Designing a helical minibinder against a Neptunomonas PilZ domain protein

This site asks a binder to cover a largely nonpolar helical surface while also accommodating the charged side chains and exposed loop backbone around it. The target is a PilZ domain-containing protein from Neptunomonas, possibly a single domain of it, and the binder is a 75-residue minibinder with three helices. Nothing here is measured in a laboratory: both the structures and the effect of each change are computed.

Target sequence: MPRQYIRHPAQIPIQVEDASHTLECPAQTHNISLGGLACESRLAFSPGDRVEIVIPILQPAFSAQGHVMWCEKYIDHFLLGIGFDNLQQVYAIRMIEQVCHIEQYKQSIEKNGRAITTEEAALEWISKYAKEFPKLH

Starting binder sequence: EEEADEAAIEKIKTKFGEMGPDEVEEKYEILKEMYEKYASSSSGSDDTVTIFKVFLKAFEEVIEQMEEEEEEEEQ

A model of the two together, with the target as the first chain:
């Protein structure tokens, strides 16, 4: 099953900022689902906290407003569940996730010695992973 | 490349069968707004804009095909 089983793409670096912008926490996404975003953080947040999610690897950086749904403590980190104000923001973030994975895919192909354009890389990604693309709900 | 284009469009068309035309158009409009944001930025990445354009083109082709199929049924 190795070639048919595609594991989740690499984590995406984000920043979680509190509403007062006094706390900015680097985080790594774990998954993005219908209800929101799960990410790994070095700092704790409280359920109900208003936060801004920033994805800085894009230019201009993408940002969205949300709230902490839950926070679970582990030995050396926290997992945060972030909810967003509307499903349009969730969809936008899932599309941003696809953009990031396509850029990582292109870099991987170029490291292996094959020249590829960005358009070609996007089409190859969609062709290989469209099953996951339609499941963006 | 041509094979990849057709395969991508067919998988998106399969997903459209799970969504109604109104939902497909709603998601297309969200993606279009994102594309316009990044395309209008002077600091934006050409790669990011190109990727959004590929997604938009795929959605536009599927929407156009859905409209053509509806017209054929009416005739």
């Amino acid at each position: 099953m190795p070639r048919q089983y595609i594991r989740h793409p690499a984590q995406i670096p984000i920043q979680v900022e509190d509403a007062s912008h006094t706390l900015e926490c680097p985080a790594q996404t774990h998954n993005i689902s219908l209800g929101g975003l799960a990410c790994e953080s070095r700092l704790a947040f409280s359920p109900g906290d208003r936060v801004e999610i920033v994805i800085p690897i894009l230019q201009p950086a993408f940002s969205a407003q949300g709230h902490v749904m839950w926070c679970e403590k582990y030995i050396d980190h926290f997992l945060l569940g972030i909810g967003f104000d509307n499903l349009q923001q969730v969809y936008a973030i899932r599309m941003i996730e696809q953009v990031c994975h396509i850029e990582q895919y292109k870099q991987s192909i170029e490291k292996n010695g094959r020249a590829i354009t960005t358009e070609e890389a996007a089409l190859e990604w969609i062709s290989k992973y469209a099953k996951e693309f339609p499941k963006l709900h | 490349e041509e094979e990849a284009d057709e395969a991508a469009i067919e998988k998106i068309k399969t997903k459209f069968g799970e969504m109604g035309p109104d939902e497909v158009e709603e998601k297309y409009e969200i993606l279009k707004e994102m594309y316009e944001k990044y395309a209008s930025s002077s600091s934006g990445s050409d790669d990011t804009v190109t990727i959004f354009k590929v997604f938009l083109k795929a959605f536009e082709e599927v929407i156009e095909q859905m409209e053509e199929e509806e017209e054929e049924e009416e005739q």

At the start, the binder's first helix runs along target L123, I126, S127 and A130 toward the C-terminal tail. Its second helix lies over target Y91, A92, M95 and I96 and reaches the loop around P60. Its third helix sets I51, F52, V54 and F55 against a nonpolar surface that includes target V99, I102 and A122. Every change is made in the binder, and each round is compared with the baseline, the best design up to that point.

Round 1 tries F59H, which is computed to be neutral. Binder F59, in the third helix, rests against target F133. Histidine keeps that contact and adds a hydrogen bond to target Y91, but the more polar ring brings no net gain, so phenylalanine stays.

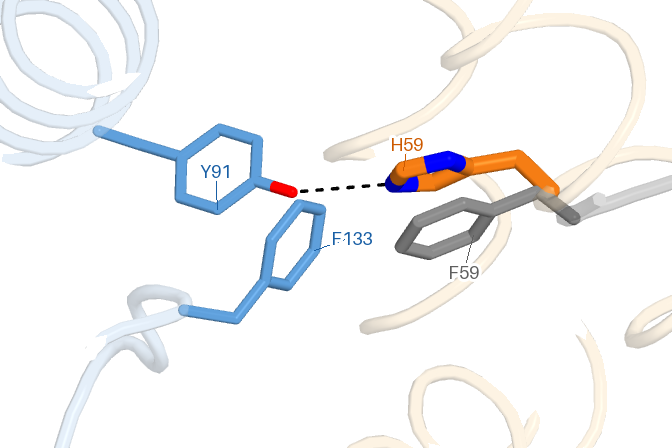
F59H near target Y91 and F133, with the old side chain in gray, the new one in orange and target residues in blue. Here and below, any dashes link polar atoms that lie close in one sampled model; some don't hold up in repeat predictions, and the text doesn't count them.

In round 2, A4L/M34I is computed to be unfavorable. Leucine in the first helix makes fuller contact with target L123 than alanine does, while binder D5 loses its contact there. In the second helix, M34 touches target A92 and I96, but isoleucine reaches only A92. The shorter, branched side chain may fit less well, although either change could be responsible. Both are discarded.

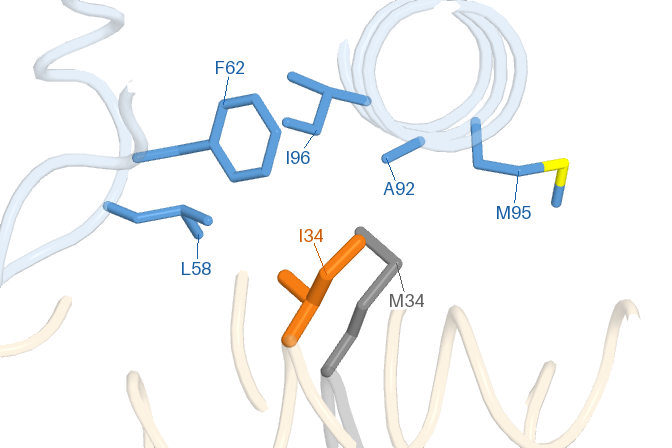
M34I among target L58, F62, A92, M95 and I96.

K15H, in round 3, is computed to make no real difference. This first-helix lysine lies against target P134. Histidine instead touches target F133 and K135 and hydrogen bonds to the F133 backbone, while binder Y38 loses its hydrogen bond to the backbone of target P60. The starting design remains the baseline.

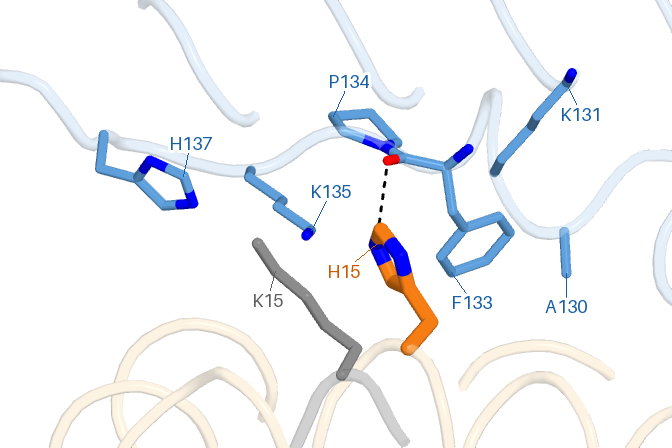
K15H beside target A130, F133, P134 and K135.

Round 4 brings I30L, with a neutral computed effect. Both isomers contact target Q88 and Y91 from the second helix, suggesting that this spot tolerates either branching pattern. Isoleucine is retained.

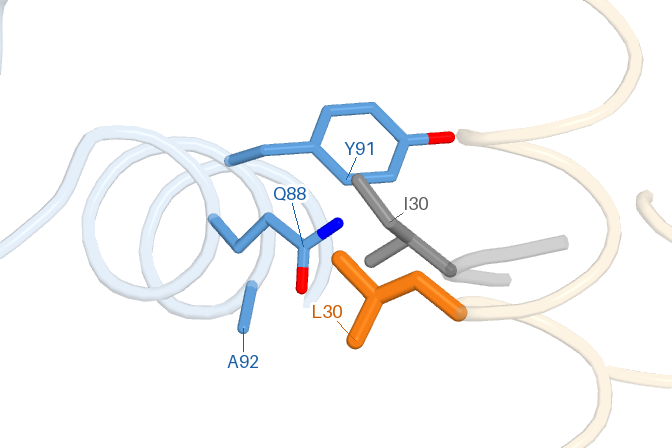
I30L with target Q88, Y91 and A92.

For F59Y in round 5, the computed result is essentially unchanged. Tyrosine gives up the contact with target F133 and finds no lasting replacement. Since that loss has no evident cost, binder position 59 probably contributes little, and the change is not kept.

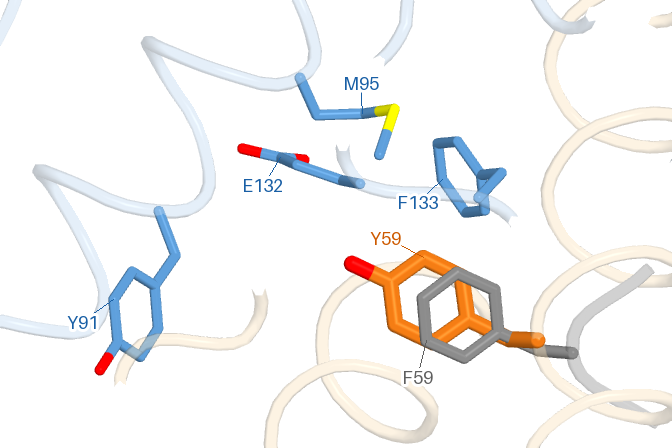
F59Y near target Y91, M95 and F133.

E23V is computed to be neutral in round 6. The second-helix glutamate only grazes target H137, and valine has no stable contact with the target. Removing a charge at this fringe position appears to matter little, and the baseline stands.

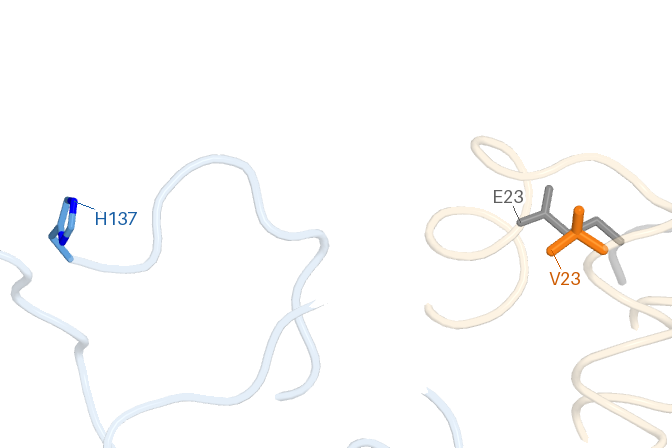
E23V and target H137.

Round 7 tests S41N, and the computed effect is negligible. In the loop after the binder's second helix, serine and asparagine both sit against target P60. The larger amide finds no new partner, and serine stays.

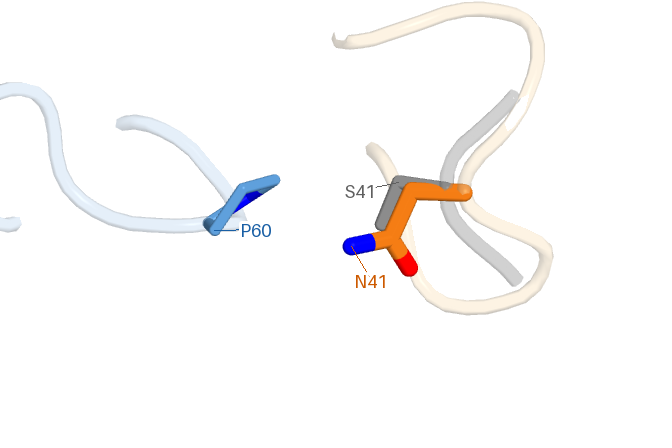
S41N next to target P60.

K11A, in round 8, is computed to be neither favorable nor unfavorable. The first-helix lysine hydrogen bonds to the backbone of target S127 and touches A130, whereas alanine just brushes target I126 and A130. The lysine's hydrogen bond thus seems dispensable in this design, but nothing is gained by removing it.

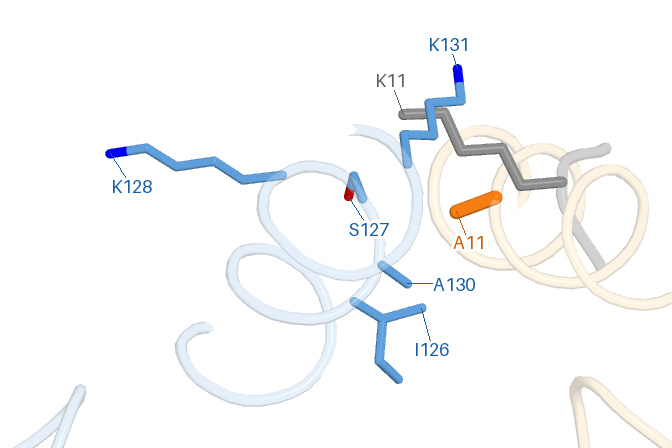
K11A near target I126, S127 and A130.

Round 9 combines K15H/E23Q, and the pair is computed to be neutral. Histidine again trades target P134 for F133 and K135, this time without the backbone hydrogen bond. Glutamine loses the glutamate's faint contact with target H137. The result agrees with the earlier single changes at these positions, and neither is adopted.

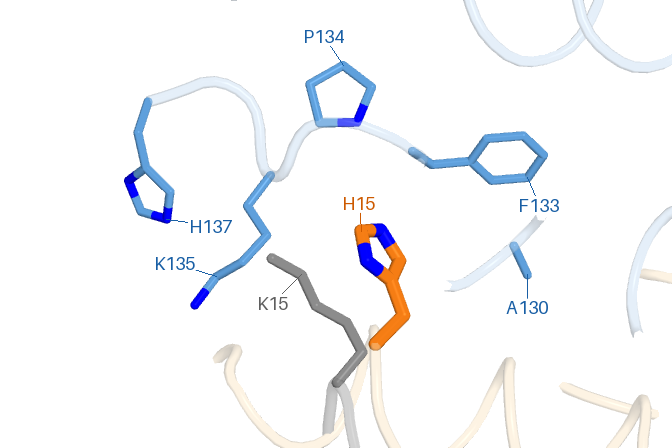
K15H alongside target F133, P134, K135 and H137.

In round 10, I12L/K27Q is computed to be favorable. In the first helix, leucine keeps the isoleucine's contact with target I126 and also reaches F133. In the second, glutamine keeps the lysine's contact with target Y91, adds K135 and L136, and hydrogen bonds to the L136 backbone. Binder M19 and E26 also meet the target's tail, while binder D47 loses its salt bridge to target K106 and binder T48 its hydrogen bond to target E103.

A closer hold on the tail is a plausible explanation, perhaps helped by removing a positive charge near target K135, but the credit cannot be divided between the changes. Both enter the baseline, in which binder K15 now hydrogen bonds to the backbone of target K131 and F133.

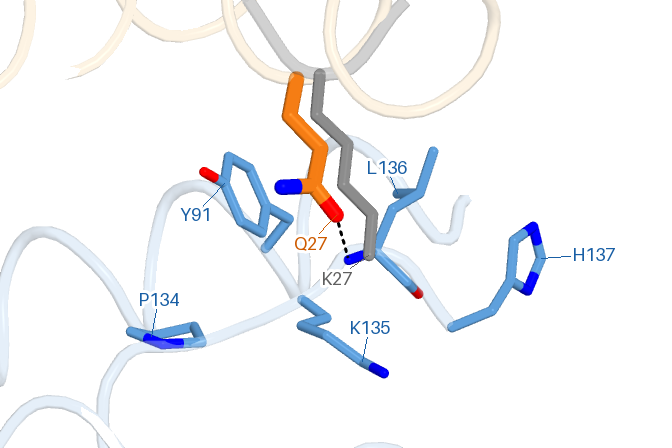
K27Q with target Y91, K135 and L136.

Round 11 makes K11R, which is computed to be unfavorable. The baseline lysine touches target S127 and A130. Arginine keeps these, adds target K128 and hydrogen bonds to the I126 backbone. Farther along, however, binder K15 loses its hydrogen bond to target F133, and binder F16 and Q27 come away from target K135. The local gains may come at the tail's expense, and the change is dropped.

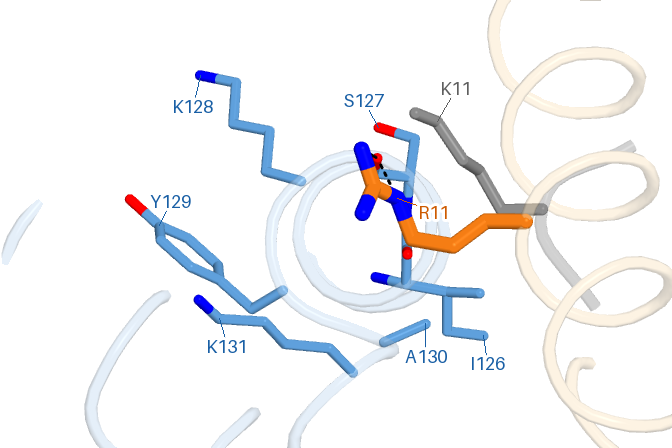
K11R among target I126, S127, K128 and A130.

K11M follows in round 12, with an unfavorable computed effect. Methionine shifts from target S127 toward K131 while keeping A130, and binder K15 and F16 lose contact with target K135. Given that alanine is tolerated in the starting design, a need for lysine itself is doubtful. More likely, these two long replacements disturb how the first helix meets the tail. Lysine stays.

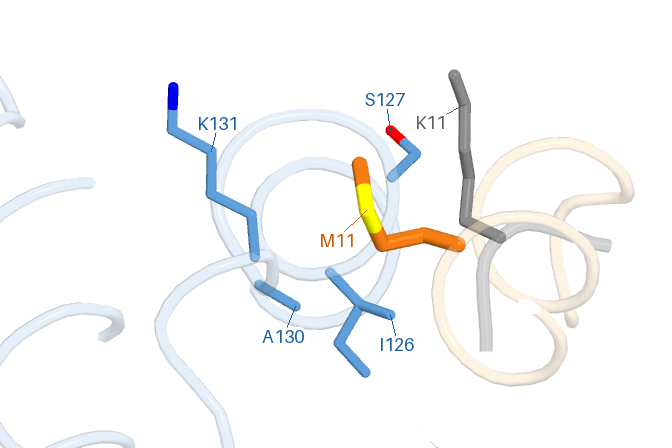
K11M near target S127, A130 and K131.

Round 13 pairs L12Y/D47E and is computed to be strongly unfavorable. Tyrosine touches target I126 and F133, as leucine does, but binder A8 leaves target I126, and binder K15 loses its hold on the F133 backbone and on K135. The larger ring may be displacing the first helix. In the third helix, glutamate gives up the aspartate's hydrogen bond to target T118 and forms a salt bridge with K106, which also brings it near the like charge of target E103. Crowding, repulsion or both could explain the result, and neither change is kept.

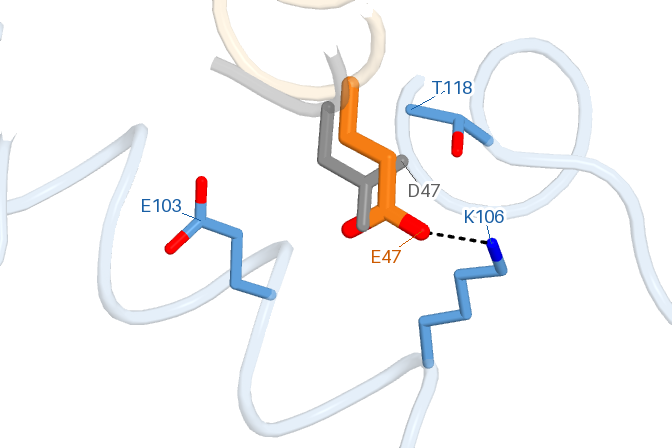
D47E between target E103, K106 and T118.

In round 14, K15H is made on the baseline carrying I12L/K27Q and is computed to be favorable. Lysine here already touches target K131, F133 and K135. Histidine keeps those contacts and the hydrogen bond to the F133 backbone, loses the one to K131, and adds contact with A130. Its own backbone also hydrogen bonds to target K135.

A compact, mostly uncharged ring may suit a spot flanked by target lysines. Because the same change is neutral in rounds 3 and 9, its benefit seems to depend on the arrangement that I12L/K27Q creates. K15H joins the baseline.

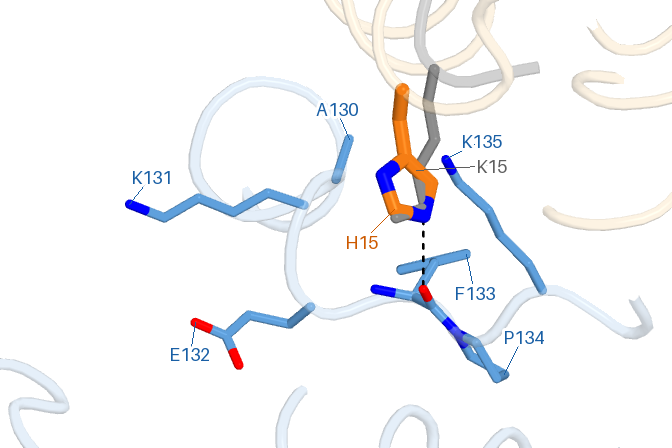
K15H with target A130, K131, F133 and K135.

K37F, the change in round 15, is computed to be favorable. Near the end of the second helix, lysine touches only target P60, while phenylalanine extends across P60, A61 and F62. Binder M34 also gains contact with target M95. An aromatic ring probably covers this nonpolar patch better than a flexible, charged chain can, and K37F is carried forward.

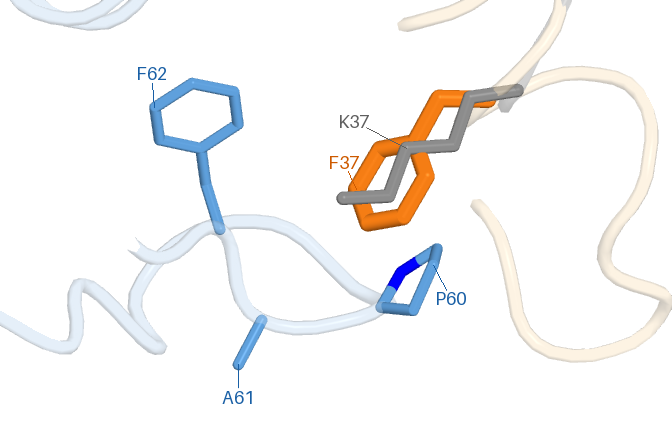
K37F against target P60, A61 and F62.

Round 16 tries F59M, which is computed to be neutral. Methionine touches target F133 just as phenylalanine does, with some reshuffling of neighboring contacts. Together with histidine and tyrosine, this marks binder position 59 as tolerant. The baseline is unchanged.

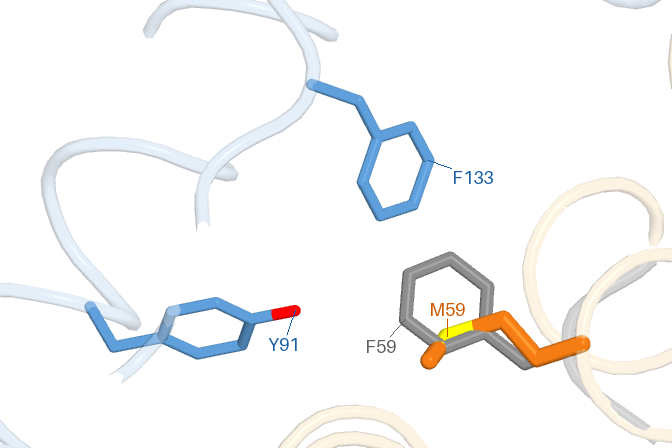
F59M near target Y91 and F133.

In round 17, H15Q is computed to be strongly unfavorable. Glutamine touches target A130 and hydrogen bonds to its backbone, but loses the histidine's interactions with K131, F133 and K135. Binder Q27 also lets go of target L136, and binder E26 loses its hydrogen bond to target H137. Lysine and histidine both reach the tail from position 15, so glutamine's failure to do so likely loosens that whole edge. Histidine stays.

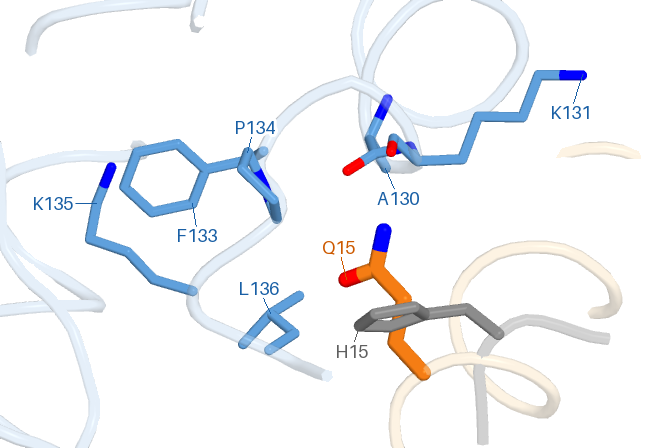
H15Q near target A130, K131, F133 and K135.

E23K/F52Y, in round 18, leaves the computed result about level. Despite the reversed charge, lysine at position 23 makes only the same glancing contact with target H137. In the third helix, tyrosine lies against target V99 as phenylalanine does, and its hydroxyl finds no partner on the target. Neither change is taken up.

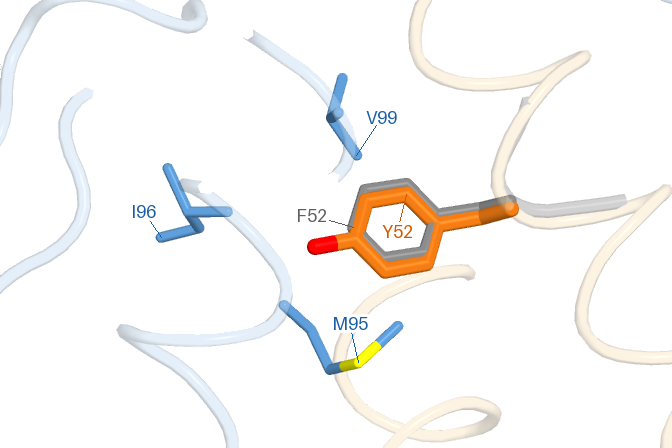
F52Y with target M95, I96 and V99.

Round 19 tests Q27S, and the computed effect is neutral. Serine still touches target Y91 but loses both the packing and the backbone hydrogen bond with L136, while binder H15 gains a hydrogen bond to the backbone of target A130. Glutamine's link to L136 is therefore apparently not essential in this baseline, which cautions against crediting it for round 10. Glutamine is retained.

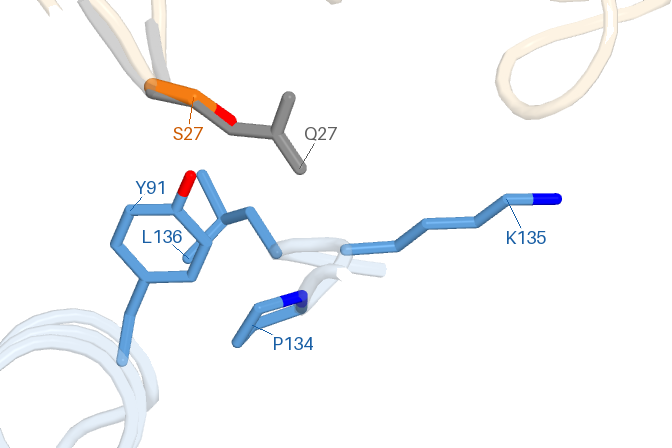
Q27S near target Y91, K135 and L136.

The best design overall is the one from round 15, carrying I12L/K15H/K27Q/K37F. It is computed to be far more favorable than the start, and its interface is predicted with confidence.

Final binder sequence: EEEADEAAIEKLKTHFGEMGPDEVEEQYEILKEMYEFYASSSSGSDDTVTIFKVFLKAFEEVIEQMEEEEEEEEQ

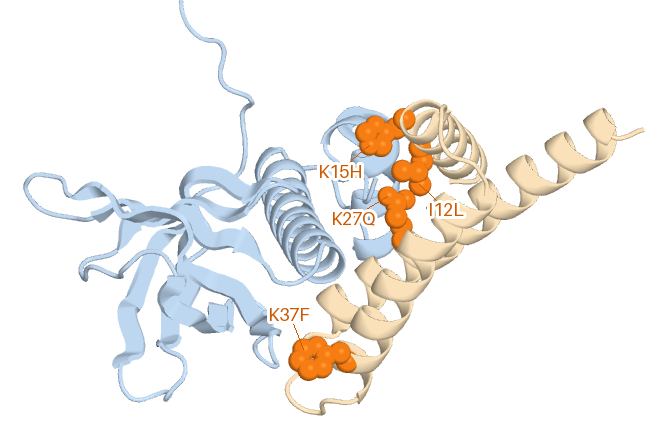
The final complex, with the target in pale blue, the binder in pale orange and the side chains that differ from the start as orange spheres.

The predictions favor a binder that keeps a nonpolar center and engages the target on both sides of it. Binder L31, M34, I51, V54 and F55 form that center, over target M95, I96, V99, I102, A122 and I126, though of these only M34 is varied, and never alone. On one side, target P60, A61 and F62 favor phenylalanine over lysine at binder position 37. On the other, the target's tail favors histidine at position 15, positioned to hydrogen bond with the F133 backbone, in a design that also has leucine at 12 and a neutral polar residue at 27.

The predictions argue against glutamine at binder position 15, against arginine or methionine at 11, and against the pairs L12Y/D47E and A4L/M34I. Binder positions 23, 30, 41, 52 and 59 accept the replacements tried without benefit. Forming the salt bridge to target K106 does not rescue any unfavorable design, so an added polar contact is best judged by whether the binder keeps its modelled hold on the target's tail.